# Shaping an antibody Fv against an ArsR/SmtB family transcription factor

The target is an ArsR/SmtB family transcription factor from Sphingomonadales.

Target sequence (residues named without a prefix): MATALDIFRALADATRLRILALLRTMELSVGELAQVLGQSQPRVSRHVKILVDAGLAERRKEGSWVFVALGVADRTGPVLAALDGWDLDGWKGAQGDHWTAADAARLAAVRAD

Starting Fv (heavy chain H: and light chain L:, each numbered sequentially): VH: QVQLVQSGAEVKKPGSSVKVSCKASGGSISNDAVSWVRQAPGQGLEWMGWIIPATGDSNYAQKFQGRVIITADESSNTAYMELNSLKSEDTAVYYCAKSTDDDDGYNISDREDALEIWGQGTMVTVSS VL: DIVLTQTPLSLPVSLGDQASISCRSSQSVKLSNGETLFHWYLQKPGQSPKLLIYKVSNRASGVPDRFSGSGSGTDFTLKISRVEAEDLGVYFCSQADIFAPFTFGAGTKLELK

In silico complex, binder last:
């Protein structure tokens, strides 16, 4: 069972926040996350593991495929609500980083194929 | 400290298959990519592919697509590389390799994409 | 695939010499997230390769400060300020891409005159 400290440690990373933002929209494989994030699959896999261990993400098996999804709503709901409510740089982009818009555009390109 | 120990040398005939094992100790391989790299005698290094054992995600170099199968068994902490339809040019030392996991578990090492931990290599000789 | 061209292929030296090894990529190896996943390995006779320099210029643990890496874009250099006997062997440059086709240069053999 993840502690509160485990959850905050998992959130203290720009890539992991980007992963959470992407997973709000759909389930994605590590390969798809890597394409969107512009990072290697091994690096993304490490980030996913940290989120899974904190209960913020989960792996779901679909036949021979493995996808990453948001964790259970009781865990993820309060976290996402806090991030949305703070309207801070690196999440909603009110004074934010253009990476979230770039991620969304790359996600659309990955799924159009 | 993670160590990778590979299975012993093999002599094979053309057209046959080989399966090399790579057992880890001192740490789990489950969430890290395990890569396979080969080196023909007197030649350079050639990447073959990787697997992430926990997810089953894998990727192969195009040259080996259709001939290589990279698998893992989490319960034995072991990765495997199988190369089919062997030819004489497949004579090489085959290495498994991975990055290190030496942080506190939350800060991903900036060396994650580099192959820091290498097995000892497995000589595979293909001759008629 | 990205091709890495190392020069020279053989570099005869005397102990105490400076040595310089070049590696040129067929295209930029900078990922969309700004990272440059370009590494150097040393393989001593009869041994597995060892990581020497990661991400262009960072020395791996235990690597002496006489080794330095530099470069950008498509041109990268490894320098040894004073060659010691333990530095002899074959040096490989490498790169990683988000699709994970790690490629290596052909190697540069550092050997005694």
């Amino acid at each position: 069972m993840a502690t509160a400290l485990d959850i905050f440690r998992a959130l203290a990373d720009a890539t992991r926040l980007r992963i959470l933002a992407l997973l709000r929209t759909m389930e994605l494989s590590v390969g798809e996350l890597a394409q969107v994030l512009g990072q290697s699959q091994p690096r993304v896999s490490r980030h996913v593991k940290i989120l899974v261990d904190a209960g913020l993400a989960e792996r779901r098996k679909e036949g021979s495929w493995v996808f990453v999804a948001l964790g259970v709503a009781d865990r993820t709901g309060p976290v996402l609500a806090a991030l949305d409510g703070w309207d801070l740089d690196g999440w909603k982009g009110a004074q934010g980083d253009h990476w979230t818009a770039a991620d969304a555009a790359r996600l659309a390109a990955v799924r159009a194929d | 400290q993670v160590q990778l120990v590979q299975s012993g040398a093999e002599v094979k005939k053309p057209g046959s298959s080989v399966k090399v094992s790579c057992k880890a100790s001192g740490g789990s391989i489950s969430n890290d990519a395990v890569s396979w790299v080969r080196q023909a005698p007197g030649q350079g290094l050639e990447w073959m592919g990787w697997i992430i054992p926990a997810t089953g995600d894998s990727n192969y170099a195009q040259k080996f697509q259709g001939r290589v199968i990279i698998t893992a068994d989490e319960s034995s902490n072991t990765a495997y590389m199988e190369l089919n339809s062997l030819k004489s040019e497949d004579t090489a030392v085959y290495y498994c390799a991975k990055s290190t996991d030496d942080d506190d578990g939350y800060n991903i090492s900036d060396r994650e994409d580099a192959l820091e931990i290498w097995g000892q290599g497995t000589m595979v000789t293909v001759s008629s | 695939d990205i091709v890495l061209t190392q020069t020279p292929l053989s570099l005869p030296v005397s102990l105490g010499d400076q040595a310089s090894i070049s590696c040129r990529s067929s295209q930029s190896v900078k990922l969309s997230n700004g990272e440059t996943l370009f590494h150097w390995y040393l393989q001593k006779p009869g041994q597995s390769p060892k990581l020497l320099i990661y991400k262009v210029s960072n020395r791996a643990s235990g690597v002496p400060d006489r080794f330095s890496g530099s470069g950008s874009g498509t041109d990268f250099t490894l320098k040894i300020s004073r060659v010691e006997a333990e530095d002899l062997g074959v040096y490989f440059c490498s790169q990683a891409d988000i699709f994970a086709p790690f490629t290596f240069g052909a190697g540069t053999k550092l050997e005694l005159k």

Every structure and outcome here comes from computation, and none has been measured in an experiment.

## The heavy-chain loops and the light-chain edge

What does D to K at position H:113 do? It is predicted to weaken binding, so the starting design remains the running best. In CDR-H3, H:D113 hydrogen bonds to S40, while the lysine variant cannot be placed reliably on the target. A long, positive side chain may forfeit that bond and sit poorly near R43.

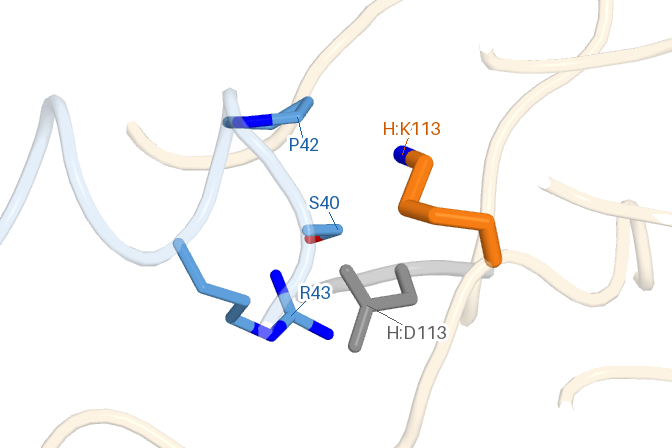
D to K at position H:113 beside S40, P42 and R43, with the old side chain gray, the new one orange and target residues blue. In every panel, a dashed line is a polar contact in that particular model; the discussion ignores those that don't recur across predictions.

How does S to Y at position L:32 fare? The modelled interaction is essentially unchanged, and serine stays. This CDR-L1 residue only grazes G38, whereas tyrosine lies against both G38 and R106. The added contact brings no evident benefit.

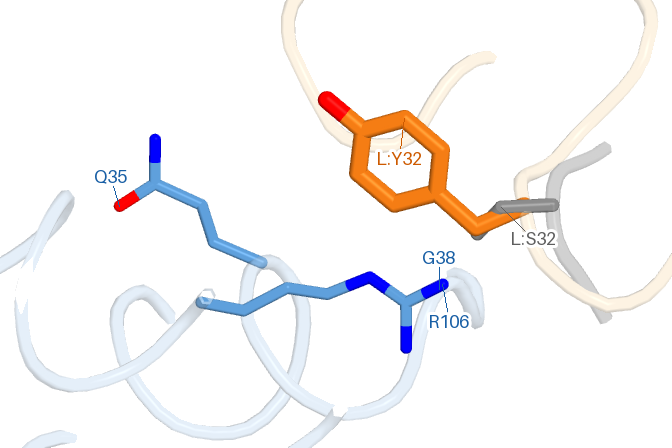
S to Y at position L:32, with Q35, G38 and R106.

What follows from combining D to W at position H:32, I to K at H:52, D to I at H:101 and I to E at H:108? The modelled interaction gets weaker, and the set is dropped. The aspartates form salt bridges with R46, H:I52 rests on P42 and S45, and H:I108 nestles among R43, R46, H47 and I50. The variant has no dependable pose. Removing those acids and charging the nonpolar contacts could both hurt, but no single substitution can be blamed.

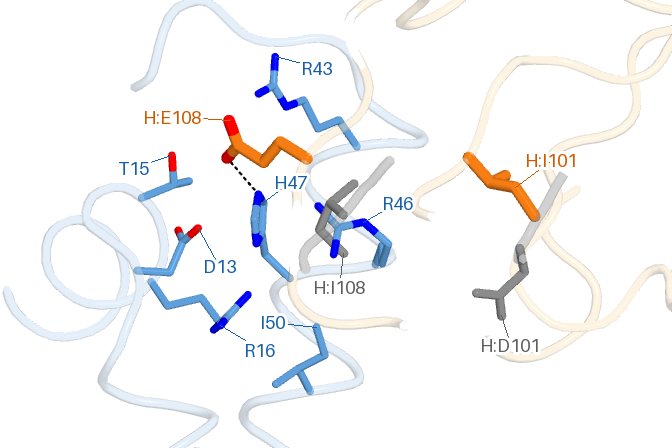
I to E at position H:108 and D to I at H:101, with R16, R43, R46, H47 and I50.

And I to Q at position H:108 alone? This too is predicted to weaken binding, so isoleucine stays. The new contacts are uncertain, but polar glutamine plausibly suits the helix face from R43 to I50 less well than a branched hydrocarbon does.

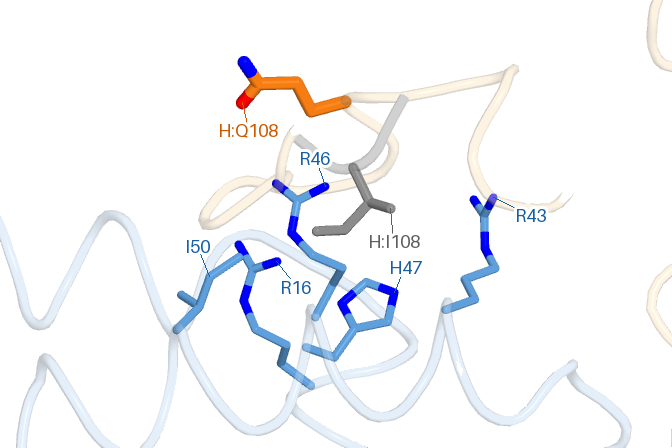
I to Q at position H:108, laid onto the earlier design's pose, with R43, R46, H47 and I50.

What comes of W to D at position H:50, T to W at H:55, Y to Q at H:106 and I to W at H:108? Predicted binding weakens, and none is kept. In CDR-H2, H:W50 meets Q41 and H:T55 meets R59. H:Y106 lies against R9, A10 and I50, hydrogen bonds to D6 and bonds through its backbone to R16. Lost aromatic surface or crowding at H:108 might be responsible, though the variant's placement is too uncertain to tell.

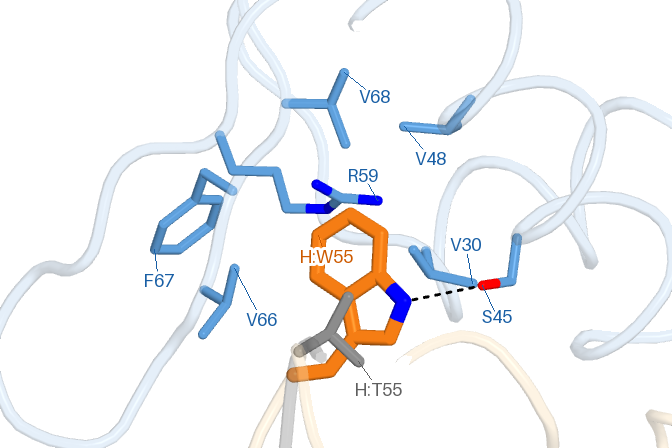
T to W at position H:55, with S45, V48 and R59.

Does N to D at position H:31 matter? Predicted binding holds level, and asparagine remains. Either side chain at this CDR-H1 site leans on K49, and aspartate forms no salt bridge despite its complementary charge.

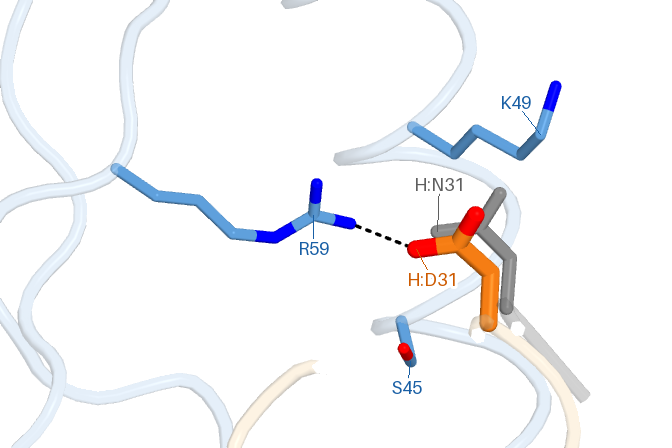
N to D at position H:31, with S45, K49 and R59.

## Light-chain positions set back from the target

What happens with E to D at position L:35? The substitution is predicted to strengthen binding and joins the running best. It shortens a CDR-L1 side chain while keeping its charge. Neither residue touches the target consistently, so the contacts do not explain the gain.

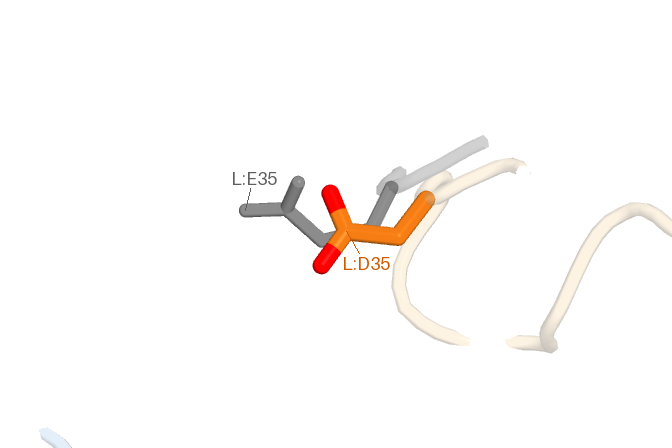
E to D at position L:35, with no target residue near enough to draw.

What about P to R at position L:101? The modelled interaction gets much stronger, and arginine is carried forward. Neither residue makes lasting contact with the target, but neighbouring L:A100 now settles against P42. Replacing the rigid proline may let CDR-L3 adopt a better-fitting shape.

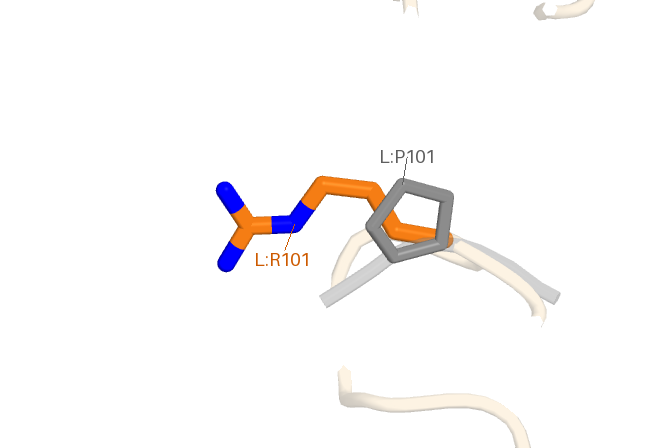
P to R at position L:101, with no target residue within drawing range.

## The loops around G38, P42 and R46

How does the design respond to G to S at position H:105, Y to F at H:106, D to T at H:113 and N to Y at L:33? Predicted binding is about the same, and the running best stands. Serine skims R46 and I50, and phenylalanine preserves the contacts with R9, A10, R16 and I50. Threonine gives up the S40 hydrogen bond and a salt bridge that H:D113 now makes with R43. L:Y33 moves a hydrogen bond from the backbone of G38 to that of Q35 and reaches L37 and R106. Elsewhere, H:E112 trades its R46 salt bridge for bonds to S40, and CDR-H2 loses contacts with Q41 and R59. Gains and losses may cancel.

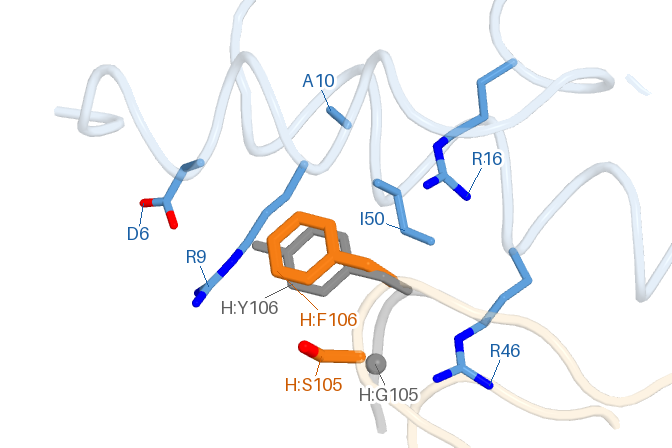
Y to F at position H:106 and G to S at H:105, with D6, R9, A10, R16 and I50.

Where do D to E at position H:32, G to R at H:105, L to N at L:31 and I to T at L:98 lead? They are predicted to weaken binding greatly and are discarded. H:E32 keeps the R46 salt bridge, H:R105 adds one with D6, and H:E112 switches from R46 to R43. However, H:I108 loses a backbone bond to R43, and L:N31 drifts from G38. L:I98 fits against A34, G38 and Q39 and bonds backbone to backbone with Q41, while threonine only brushes this stretch. The smaller, polar residue is a plausible cause, although this trial does not isolate it.

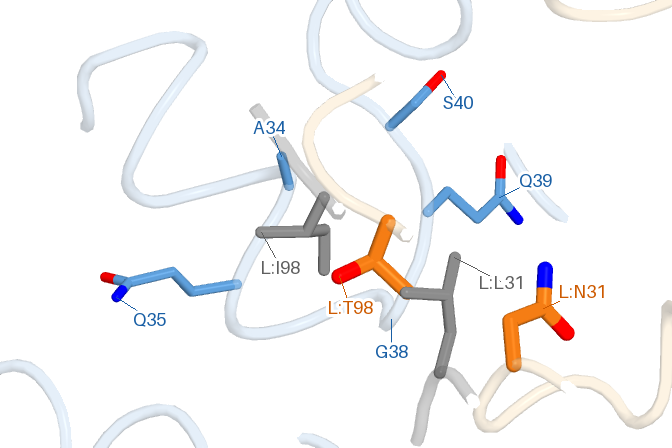
I to T at position L:98 and L to N at L:31, with A34, G38, Q39 and S40.

What is the effect of A to P at position H:33? The modelled interaction gets weaker, so alanine is retained. Both residues sit against P42. L:N33 gains a backbone bond with G38, while H:I108 loses its backbone bond to R43. Proline may constrain CDR-H1 and shift neighbouring loops, but its own contact does not explain the result.

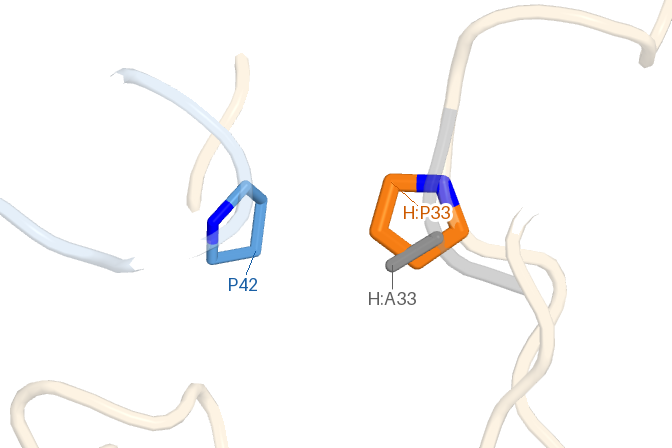
A to P at position H:33, beside P42.

Do G to D at position H:56, G to P at H:105, S to A at L:32 and I to V at L:98 make a difference? Predicted binding hardly moves, and they are not adopted. Position H:56 stays clear of the target, H:105 remains marginal, and L:A32 meets R106. Valine keeps the A34 contact and Q41 backbone bond but exchanges G38 and Q39 for Q35. L:L31 picks up Q39, perhaps compensating.

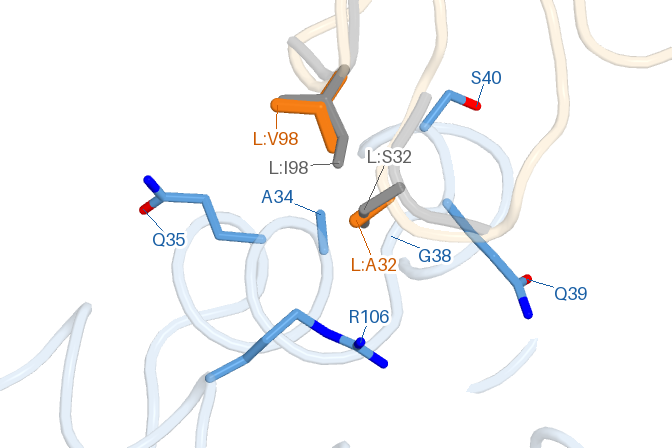
I to V at position L:98 and S to A at L:32, with A34, Q35, G38, Q39 and R106.

What results from D to N at position H:32, D to E at H:110, E to L at H:112 and I to L at L:98? Together they are predicted to strengthen binding, and all enter the running best. H:N32 replaces a salt bridge to R46 with a hydrogen bond, and position H:110 still only grazes R43. H:L112 exchanges its predecessor's R46 salt bridge for nonpolar contact with P42 and R43. L:L98 keeps the isoleucine's contacts and adds Q35. Better hydrophobic fit may outweigh the lost bridges and the departure of H:T55 from R59 and H:I108 from R43, but the credit belongs to the set.

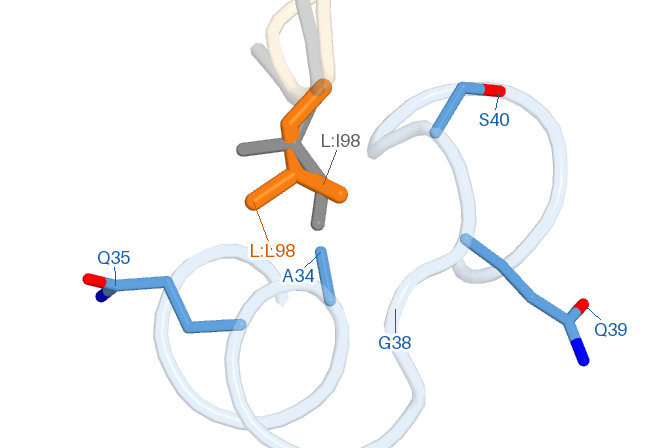
I to L at position L:98, with A34, Q35, G38 and Q39.

How do T to M at position H:55, D to K at L:97, L to Y at L:98 and F to T at L:99 fare? The modelled interaction gets weaker, leaving the running best in place. Methionine gains contact with V48, K49 and R59, but L:K97 and L:T99 make no stable contact, giving up a light touch on S40 and the ring against Q35. L:Y98 meets A34 and S40 while losing Q35, G38, Q39 and the Q41 bond, and H:L112 leaves P42. The disturbance of CDR-L3 probably costs more than methionine adds.

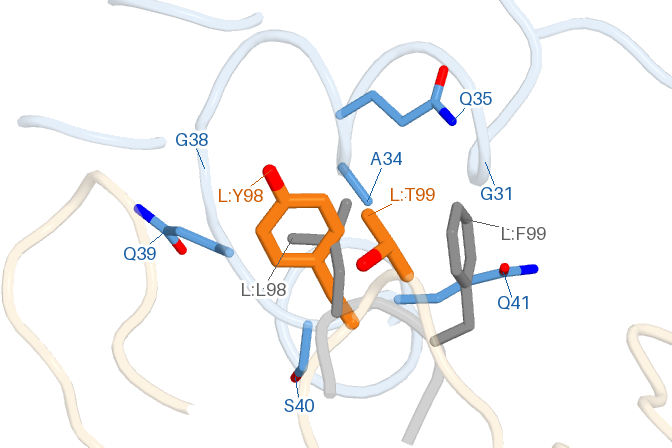
L to Y at position L:98 and F to T at L:99, with A34, Q35, G38, Q39, S40 and Q41.

What does N to Y at position L:33 do by itself? Predicted binding is much as before, so asparagine stays. Tyrosine again bonds to the backbone of Q35 instead of G38, and it reaches L37 and R106 while leaving Q39. H:E110 gains a backbone bond to R43 and L:L98 loses A34, in what looks like an even exchange.

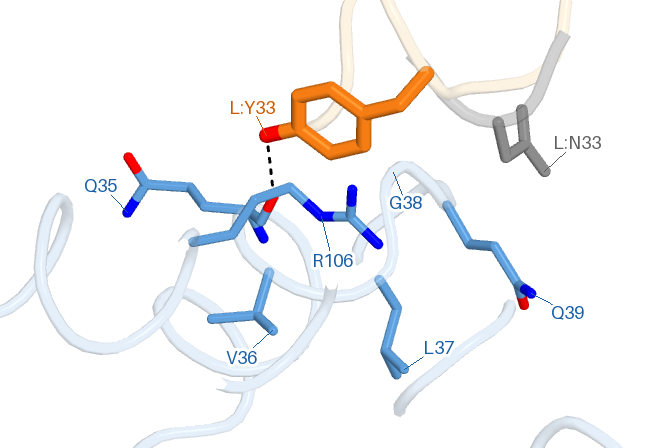
N to Y at position L:33, with Q35, L37, G38, Q39 and R106.

## The whole interface

The best design overall is predicted to bind much more strongly than the start. Its new residues are H:N32, H:E110, H:L112, L:D35, L:L98 and L:R101.

Its sequence is: VH: QVQLVQSGAEVKKPGSSVKVSCKASGGSISNNAVSWVRQAPGQGLEWMGWIIPATGDSNYAQKFQGRVIITADESSNTAYMELNSLKSEDTAVYYCAKSTDDDDGYNISERLDALEIWGQGTMVTVSS VL: DIVLTQTPLSLPVSLGDQASISCRSSQSVKLSNGDTLFHWYLQKPGQSPKLLIYKVSNRASGVPDRFSGSGSGTDFTLKISRVEAEDLGVYFCSQADLFARFTFGAGTKLELK

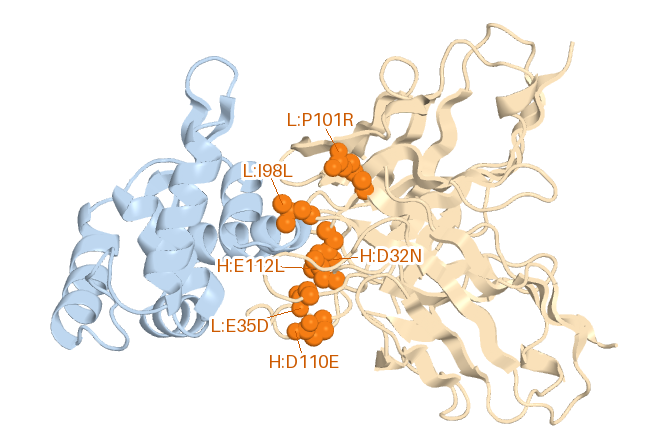
The final complex, with the target pale blue, the binder pale orange and side chains that differ from the start as orange spheres.

What does this target want from a binder? The predictions favor nonpolar side chains along the stretch from A34 to I50: isoleucine at H:108, alanine at H:33 and, on evidence from combined substitutions, leucine at H:112 and an aliphatic residue at L:98. Aromatic rings at H:50, H:106 and L:99 extend that surface. Polar support comes from H:D113 at S40 and R43, and from H:N32 and H:D103 at R46. Away from direct contact, the predictions favor aspartate at L:35 and especially arginine over proline at L:101.

They disfavor lysine at H:113, glutamine at H:108, proline at H:33, and the sets containing glutamate or tryptophan at H:108 or threonine or tyrosine at L:98. Tyrosine at L:32 or L:33 adds contact without improving predicted binding.